# A nanobody against phosphocarrier protein HPr

A histidine stands at the edge of the site on HPr that this nanobody faces, the one that carries a phosphoryl group in bacterial sugar uptake. Beside it lie two helical stretches, one rich in alanine and arginine and the other largely hydrophobic.

Target: MGVGSVERAITVAATAGLHARPAAEFVRLASAHPGAVEVRAEGRPPVDGASILGLMTLDVDRGETIVVAVDGPEAEALLDRLEAILDPG

Starting nanobody: EVQLVESGGGVVQPGGSLRLSCAASGSIFNIDFMAWYRQAPGKQRELVALITSDGDSRSADSVKGRFTISRVNAKDTVYLQMNSLRPEDTALYYCYMLDVDDYGIGDYWGQGTLVTVSS

Co-folded model of the target and the binder:
């Protein structure tokens, strides 16, 4: 039985934005997750976080904020990993 | 190491067409997706179109219906067909390829090919 959806607002600090390598790494993690991962950006339809086509066509640049929603087990841990991809310190 | 070689850029009148091509040299085993980006002077680089290894593709809204990305089966070559060109399409166009293997993610950028749309 899955838990409810967990959401996190993430400001994208990766130089490439939600494009290229960061987008591919994001998709790899989201695809391995047993639950749904959804990404929303202001003014745009939400997309499947496991879809490279969806993510890159959101056209999210460095400095923009997205909301990532994760269903299923270990959602907070996944969000920590996804945030680390998008905001590498 | 892999190098991406773009070609097909040039000067064209509004309403004209160009076809860009990009070929990879060197060893690439598993390309996950290929894309075209562009950067006009003073602007951020933007995605133009992408195509996955399965052949699914998307174009950015700004070029939808005018630009089509395609690839040659079983080759590391990608094309961008650019129709109904407008002055605002003037930019340096970059090819991008992403390779994923057991060692991780490898990505490659071309040096760019210039497209100028002017009267």
């Amino acid at each position: 039985m899955g838990v409810g959806s967990v959401e996190r607002a993430i400001t994208v600090a990766a130089t490439a934005g939600l494009h290229a390598r960061p987008a591919a790494e994001f998709v790899r993690l989201a695809s391995a997750h047993p639950g749904a991962v959804e990404v929303r950006a202001e003014g745009r339809p939400p997309v499947d976080g496991a879809s490279i086509l969806g993510l890159m066509t959101l056209d999210v640049d460095r400095g923009e904020t997205i909301v990532v929603a994760v269903d299923g087990p270990e959602a907070e841990a996944l969000l920590d990993r996804l945030e680390a991809i998008l905001d590498p310190g | 190491e892999v190098q991406l070689v773009e070609s097909g850029g040039g000067v064209v009148q509004p309403g004209g067409s160009l076809r860009l091509s990009c070929a990879a040299s060197g060893s690439i085993f598993n390309i996950d997706f290929m894309a075209w980006y562009r950067q006009a002077p003073g602007k951020q680089r933007e995605l133009v179109a992408l195509i996955t290894s399965d052949g699914d593709s998307r174009s950015a809204d700004s070029v939808k219906g005018r630009f089509t990305i395609s690839r040659v089966n079983a080759k590391d070559t990608v094309y961008l067909q650019m129709n109904s060109l407008r002055p605002e399409d003037t930019a340096l166009y970059y090819c991008y390829m992403l390779d994923v293997d057991d060692y991780g993610i490898g990505d490659y950028w071309g040096q760019g090919t210039l497209v100028t749309v002017s009267s």

Every structure and outcome here comes from computational prediction of the interface, not from measurement. Residues are numbered sequentially along each chain, without an antibody numbering scheme.

In the starting model, the binder's framework meets target His19, CDR3 covers the helix from Ala20 to Arg28, and CDR1 and CDR2 lie against Ile52, Leu53, Met56 and Thr57. Each candidate is made from, and compared with, the best design so far, called the parent. Mutations are always in the binder.

## 1. D56W

Consider D56W, at a CDR2 aspartate that only grazes target Leu53. Relative to the parent, predicted affinity is lowered. The candidate has no reliable pose, so its contacts cannot explain the loss, though an indole may be too bulky for this edge. Asp56 stays.

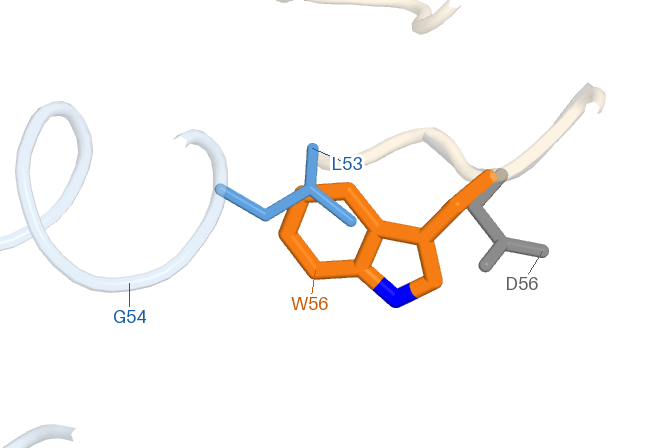
D56W overlaid on the parent's pose near target Leu53 and Gly54, with the old side chain gray, the new one orange and target residues blue. In every panel, a dashed line is a polar contact in that particular model; some don't hold up in repeat predictions, and the text doesn't count them.

## 2. Y96W and D107P

Both mutations are in CDR3. Tyr96 rests on target Ala20 and hydrogen-bonds to the backbone of target Arg21, while Asp107 lies against that arginine and forms a salt bridge with it. Predicted affinity is sharply down, and no dependable pose emerges. A larger ring could crowd the helix, and proline removes a charge and constrains the loop, but the effects cannot be separated. Neither is kept.

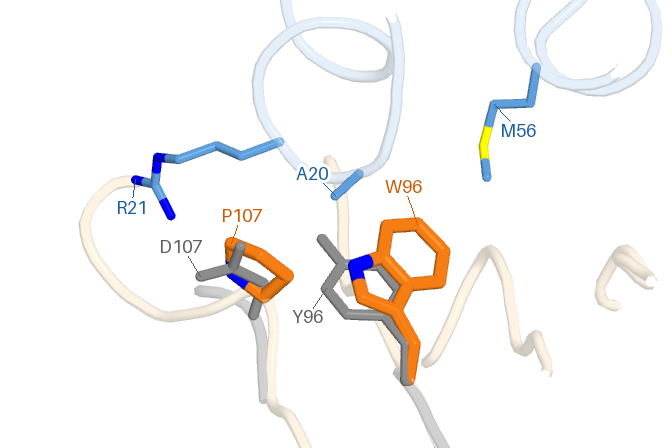
Y96W and D107P overlaid on the parent's pose near target Ala20, Arg21 and Met56.

## 3. G104W

G104W modifies a CDR3 glycine that brushes target Arg28, and predicted affinity holds steady. Tryptophan makes hardly more contact, although the backbone of binder Asp102 gains a hydrogen bond to Arg28. The position probably faces mostly solvent, where bulk earns little. The parent is unchanged.

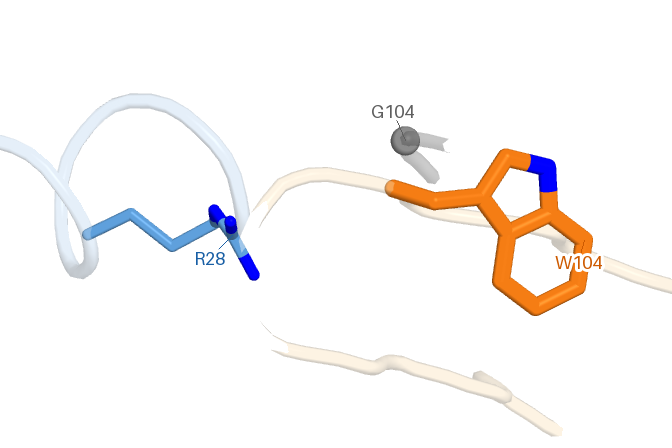
G104W beside target Arg28.

## 4. F33V

Phe33 in CDR1 sits against target Ile52 and Met56. With F33V, the binder is expected to bind about as tightly. Valine keeps both contacts while its neighbors adjust: binder Leu50 reaches Thr57, Leu98 reaches Ile52, the Asp101 backbone bonds to Arg28, and Leu47 leaves Met56. A smaller hydrophobic group seems sufficient, but with no gain, Phe33 stays.

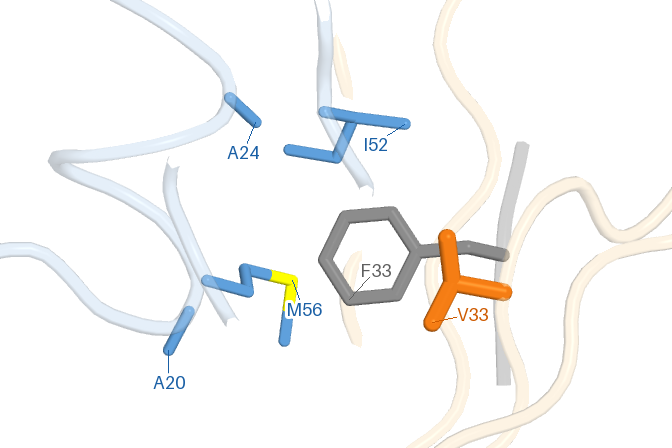
F33V among target Ala20, Ala24, Ile52 and Met56.

## 5. L50W

Consider L50W, where the CDR2 leucine nestles against target Leu53 and Met56. Predicted affinity falls far below the parent's, and the model finds no convincing placement. Leucine probably fills the available space already, leaving no room for a rigid double ring. Leu50 is retained.

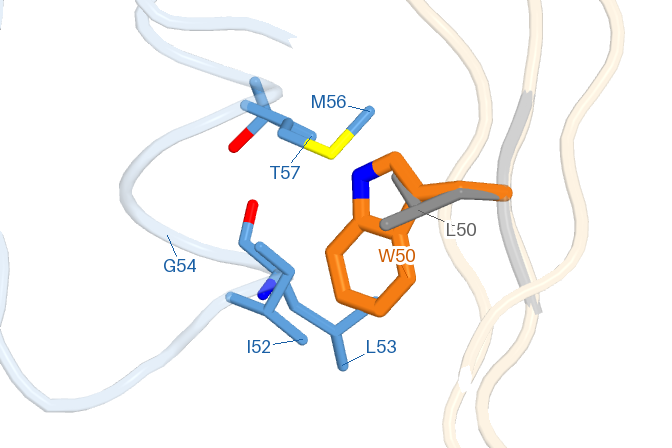
L50W overlaid on the parent's pose near target Ile52, Leu53, Gly54, Met56 and Thr57.

## 6. F33E

F33E puts an acid in place of the ring that touches target Ile52 and Met56. The affinity prediction is down. Glutamate still meets Ile52 but loses Met56. Since valine was tolerated, the likely problem is a charge against a hydrophobic patch, which offers nothing to replace the water a carboxylate sheds. The mutation is dropped.

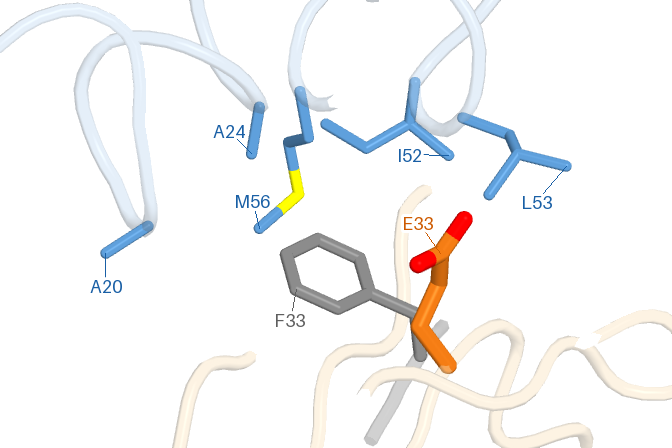
F33E among target Ala20, Ala24, Ile52, Leu53 and Met56.

## 7. L50M and D56E

Here CDR2 changes twice, at the leucine touching target Leu53 and Met56 and at the aspartate skimming Leu53. Predicted affinity stays about level. Met50 keeps the leucine's partners and adds Thr57, and Glu56 settles against Leu53. Elsewhere, binder Leu98 picks up Ile52, while Tyr96 loses its bond to the Arg21 backbone. Flexible methionine appears to fit where tryptophan did not, but the pair brings no net benefit and is set aside.

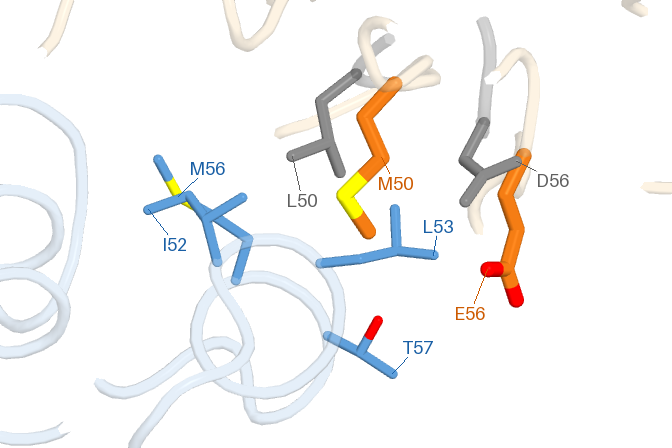
L50M and D56E beside target Ile52, Leu53, Met56 and Thr57.

## 8. Y96E and L98M

Tyr96 contacts target Ala20 and the Arg21 backbone, and Leu98 touches target Ala24. With Y96E and L98M, the binder is expected to bind less tightly. Glu96 keeps only Ala20, Met98 spreads over Ala20, Arg21 and Ala24, and binder Asp107 loses its salt bridge. A carboxylate against alanine's methyl group is a plausible cost, though neither mutation is isolated. The parent stands.

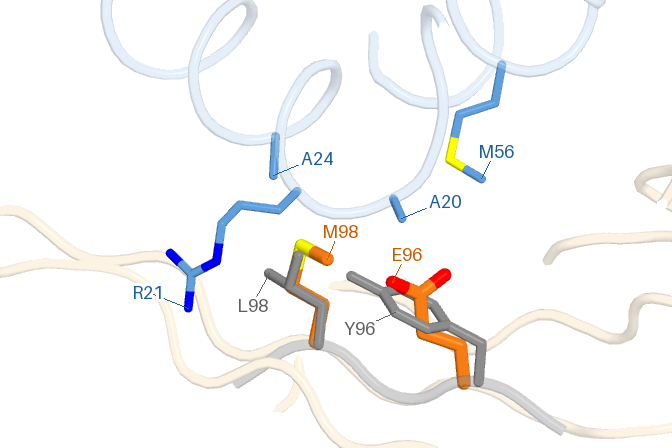
Y96E and L98M beside target Ala20, Arg21, Ala24 and Met56.

## 9. Y96R

Consider Y96R alone, replacing the tyrosine on target Ala20 and the Arg21 backbone. Predicted affinity is greatly lowered, with no trustworthy pose. The new positive charge would sit by a nonpolar alanine and close to the target's own arginine, and both are probably unfavorable. Tyr96 remains.

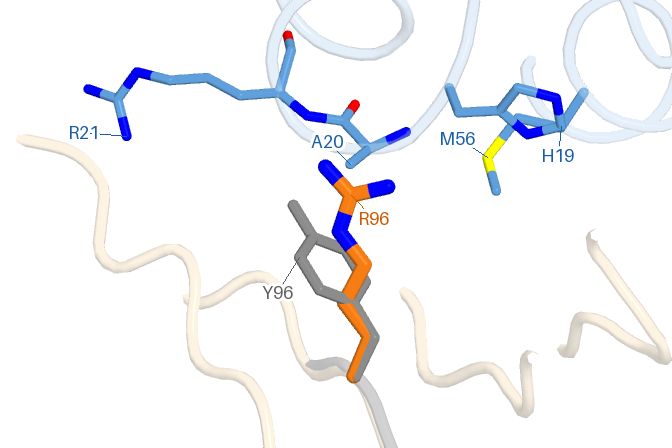
Y96R overlaid on the parent's pose near target His19, Ala20, Arg21 and Met56.

## 10. Y96D and L98D

Aspartates replace both the tyrosine at target Ala20 and Arg21 and the leucine at Ala24. The affinity prediction is steeply down, and the complex has no well-defined pose. Although the helix carries arginines, these positions face its alanines, so the acids would probably be buried without partners. Both are discarded.

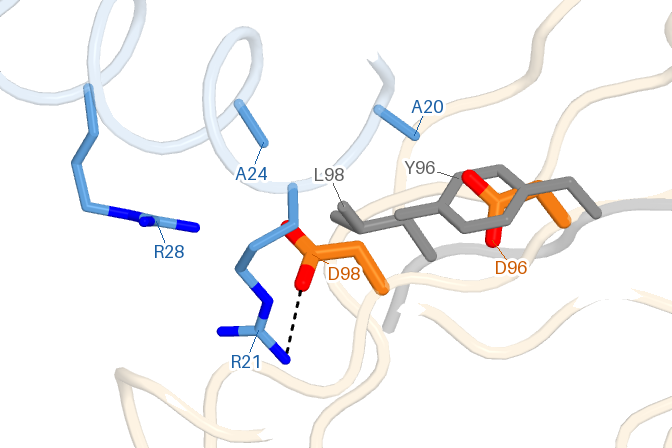
Y96D and L98D near target Ala20, Arg21, Ala24 and Arg28.

## 11. G106D

Through G106D, a CDR3 glycine at the fringe of target Arg21 acquires a charge, and predicted affinity holds steady. The aspartate remains at the fringe and forms no salt bridge. An opposite charge nearby seems to be worth little without the geometry to pair. Gly106 stays.

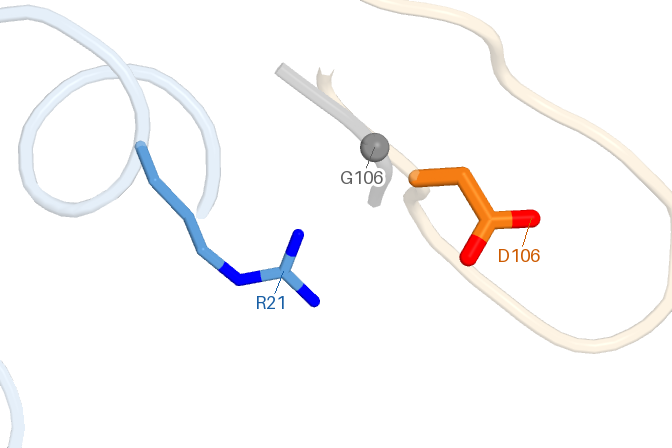
G106D beside target Arg21.

## 12. G106A and D107Y

Gly106 just brushes target Arg21, and Asp107 is its salt-bridge partner. With G106A and D107Y, the binder is expected to bind far less tightly, and no credible pose is found. Position 106 has already accepted aspartate, so suspicion falls on exchanging the small acid at 107 for a bulky ring, although the pair does not prove it. Neither is carried forward.

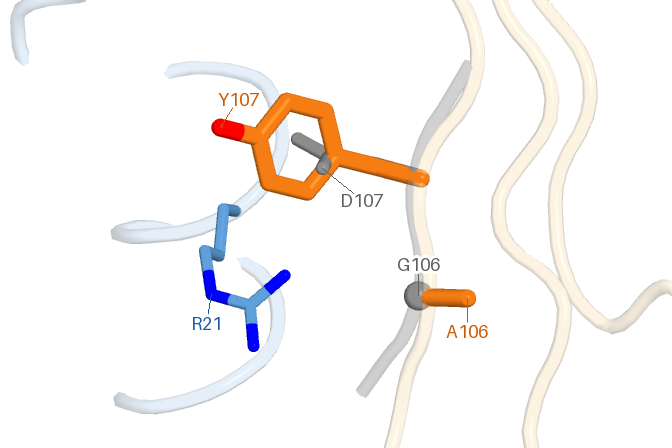
G106A and D107Y overlaid on the parent's pose near target Arg21.

## 13. I105M

Consider I105M. This CDR3 isoleucine lies along target Arg21, Ala24, Glu25 and Arg28, and its backbone hydrogen-bonds to Arg21. Relative to the parent, predicted affinity is raised. Methionine keeps the hydrogen bond and the packing on Ala24, Glu25 and Arg28 but no longer packs against Arg21, while binder framework Trp109 gains contact with Ala20. An unbranched chain may follow the helix surface more easily and let the loop settle. This candidate becomes the parent.

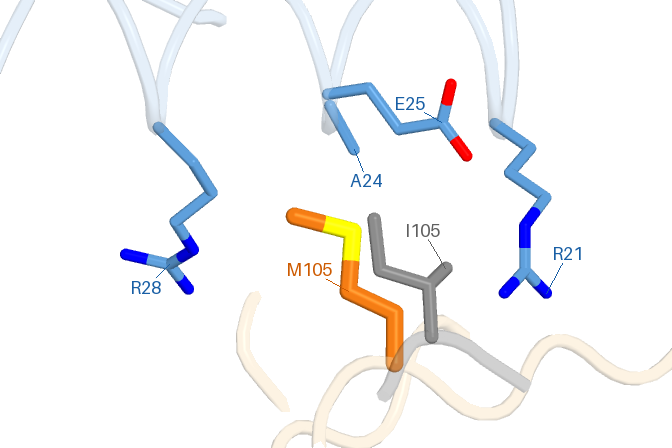
I105M along target Arg21, Ala24, Glu25 and Arg28.

## 14. Y96M and L98V

These mutations replace the tyrosine on target Ala20 and the Arg21 backbone, and the leucine on Ala24. Predicted affinity is strongly up. Met96 and Val98 both rest on Ala20. Binder Phe33 now reaches Ala24, and framework Arg45 lies against His19 and forms a salt bridge with target Asp61. The tyrosine's hydrogen bond and the Asp107 salt bridge are both gone, so neither is indispensable.

Smaller, uncharged side chains may let the nanobody sit closer to the alanine face of the helix. The credit belongs to the pair, and both join I105M in the new parent.

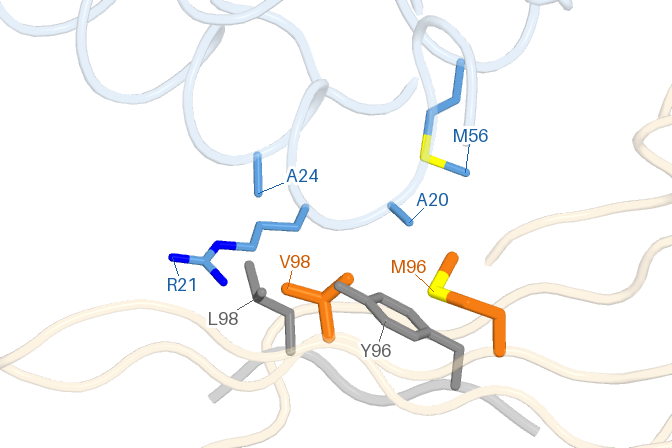
Y96M and L98V beside target Ala20, Arg21, Ala24 and Met56.

## 15. D56G

D56G strips the side chain from the CDR2 aspartate that skims target Leu53, and predicted affinity is essentially unchanged. Glycine is just as marginal a contact. The aspartate apparently contributes little, which fits the idea that tryptophan's trouble here was bulk. The parent keeps Asp56.

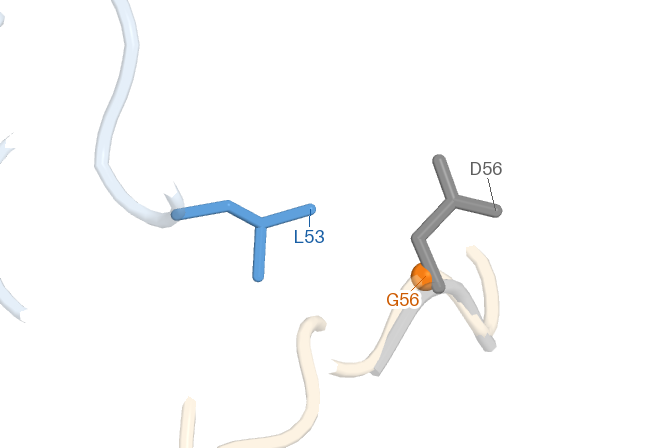
D56G beside target Leu53.

## 16. D107Q

In the current parent, Asp107 touches target Ala20 and Arg21 and hydrogen-bonds to the Arg21 backbone. With D107Q, the binder is expected to bind much less tightly. Glutamine makes the same contacts, so they do not explain the drop. A short, negatively charged group may suit the start of this helix, with its exposed backbone amides and nearby arginine, even without a salt bridge. That would also fit the proline and tyrosine candidates. Asp107 stays.

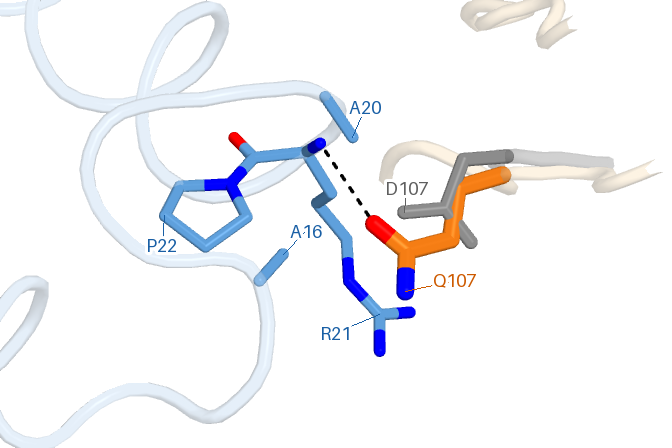
D107Q beside target Ala16, Ala20, Arg21 and Pro22.

## 17. R58L

Consider R58L, at the CDR2 arginine lying across target Leu53 and Thr57. Predicted affinity is far lower than the parent's. Leucine keeps both partners, and the only contact lost is between binder Leu47 and Thr57, which hardly accounts for so large a change. Arginine's reach or charge may matter in a way the contacts do not show. Arg58 is retained.

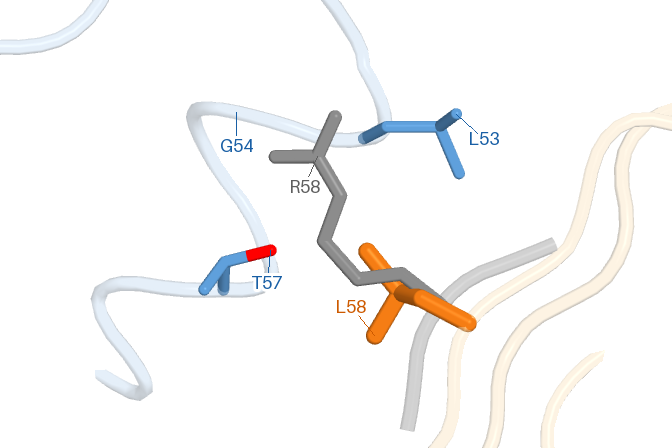
R58L beside target Leu53, Gly54 and Thr57.

## 18. M105K

M105K alters the methionine that lies on target Ala24, Glu25 and Arg28 and bonds to Arg21 through its backbone. The affinity prediction is down. Lysine holds no stable contact with the target, and binder Asp107 no longer packs against Arg21. Despite a similar length, lysine is probably repelled by the flanking arginines more than it is drawn to Glu25. Met105 stays.

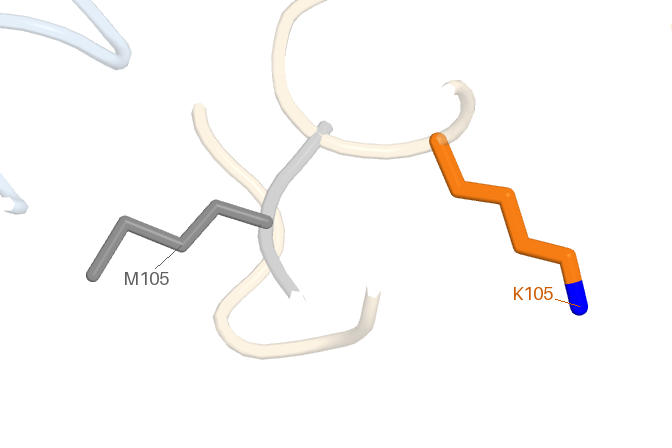
M105K with the parent laid onto the new pose, where no target residue is close enough to be drawn.

## 19. F33W and D56E

Phe33 now touches target Ala20, Ala24, Ile52 and Met56, while Asp56 grazes Leu53. When both are lengthened or enlarged, by F33W and D56E, predicted affinity falls sharply. Trp33 loses Ala20 but keeps the rest, and Glu56 stays peripheral. The backbone of binder Asp101 gains a bond to Arg28, while Asp107 loses its bond to the Arg21 backbone. D56E appeared earlier in a neutral pair, so an oversized ring between the helices is the likelier cause, though it is not isolated. Neither is kept.

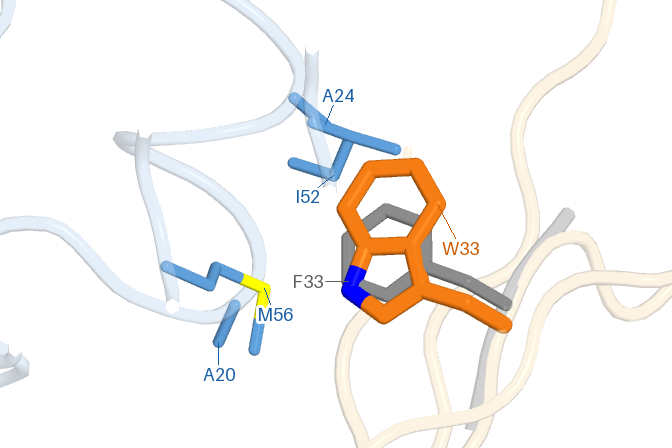
F33W among target Ala20, Ala24, Ile52 and Met56.

## The final design

The best design is candidate 14, which carries Y96M, L98V and I105M. Its interface is modelled with confidence, and it is predicted to bind far more tightly than the starting nanobody.

Final sequence: EVQLVESGGGVVQPGGSLRLSCAASGSIFNIDFMAWYRQAPGKQRELVALITSDGDSRSADSVKGRFTISRVNAKDTVYLQMNSLRPEDTALYYCMMVDVDDYGMGDYWGQGTLVTVSS

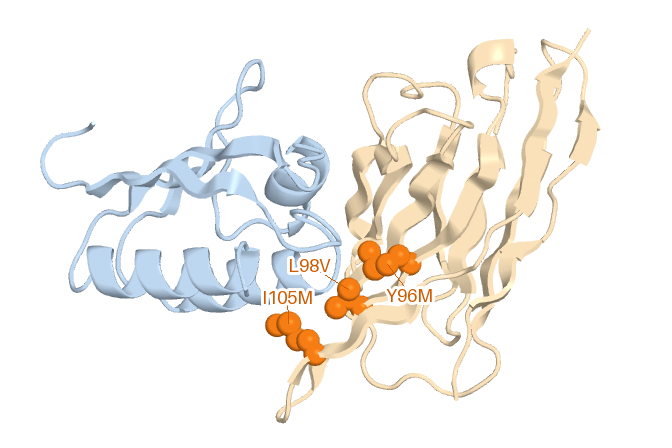
The final complex, with the target pale blue, the binder pale orange and the side chains that differ from the start as orange spheres.

## What the predictions favor

Over target Ala20, the predictions favor modest hydrophobic side chains: binder Met96 and Val98 together, with Trp109 alongside. Every candidate with a charge at 96 fares worse, despite the arginines nearby. Along Ala24, Glu25 and Arg28, position 105 does best with a flexible, nonpolar methionine and poorly with lysine. At Ala20 and Arg21, position 107 favors aspartate, and even glutamine is a costly substitute.

The patch formed by target Ile52, Leu53 and Met56 calls for hydrophobic residues of limited size, such as Phe33 and Leu50, with valine at 33 and methionine at 50 tolerated in the starting design. Arg58 is favored over leucine at Leu53 and Thr57. The framework completes the modelled interface, with Tyr37, Arg45 and Leu47 around target His19 and Arg45 paired with Asp61, though none of these was varied.

Binder positions 56, 104 and 106 are peripheral and yield no predicted gain. The main things to avoid are charges against the target's nonpolar surfaces, positive charge beside its arginines, and tryptophan at 50 or 56, and probably at 33 and 96 as well.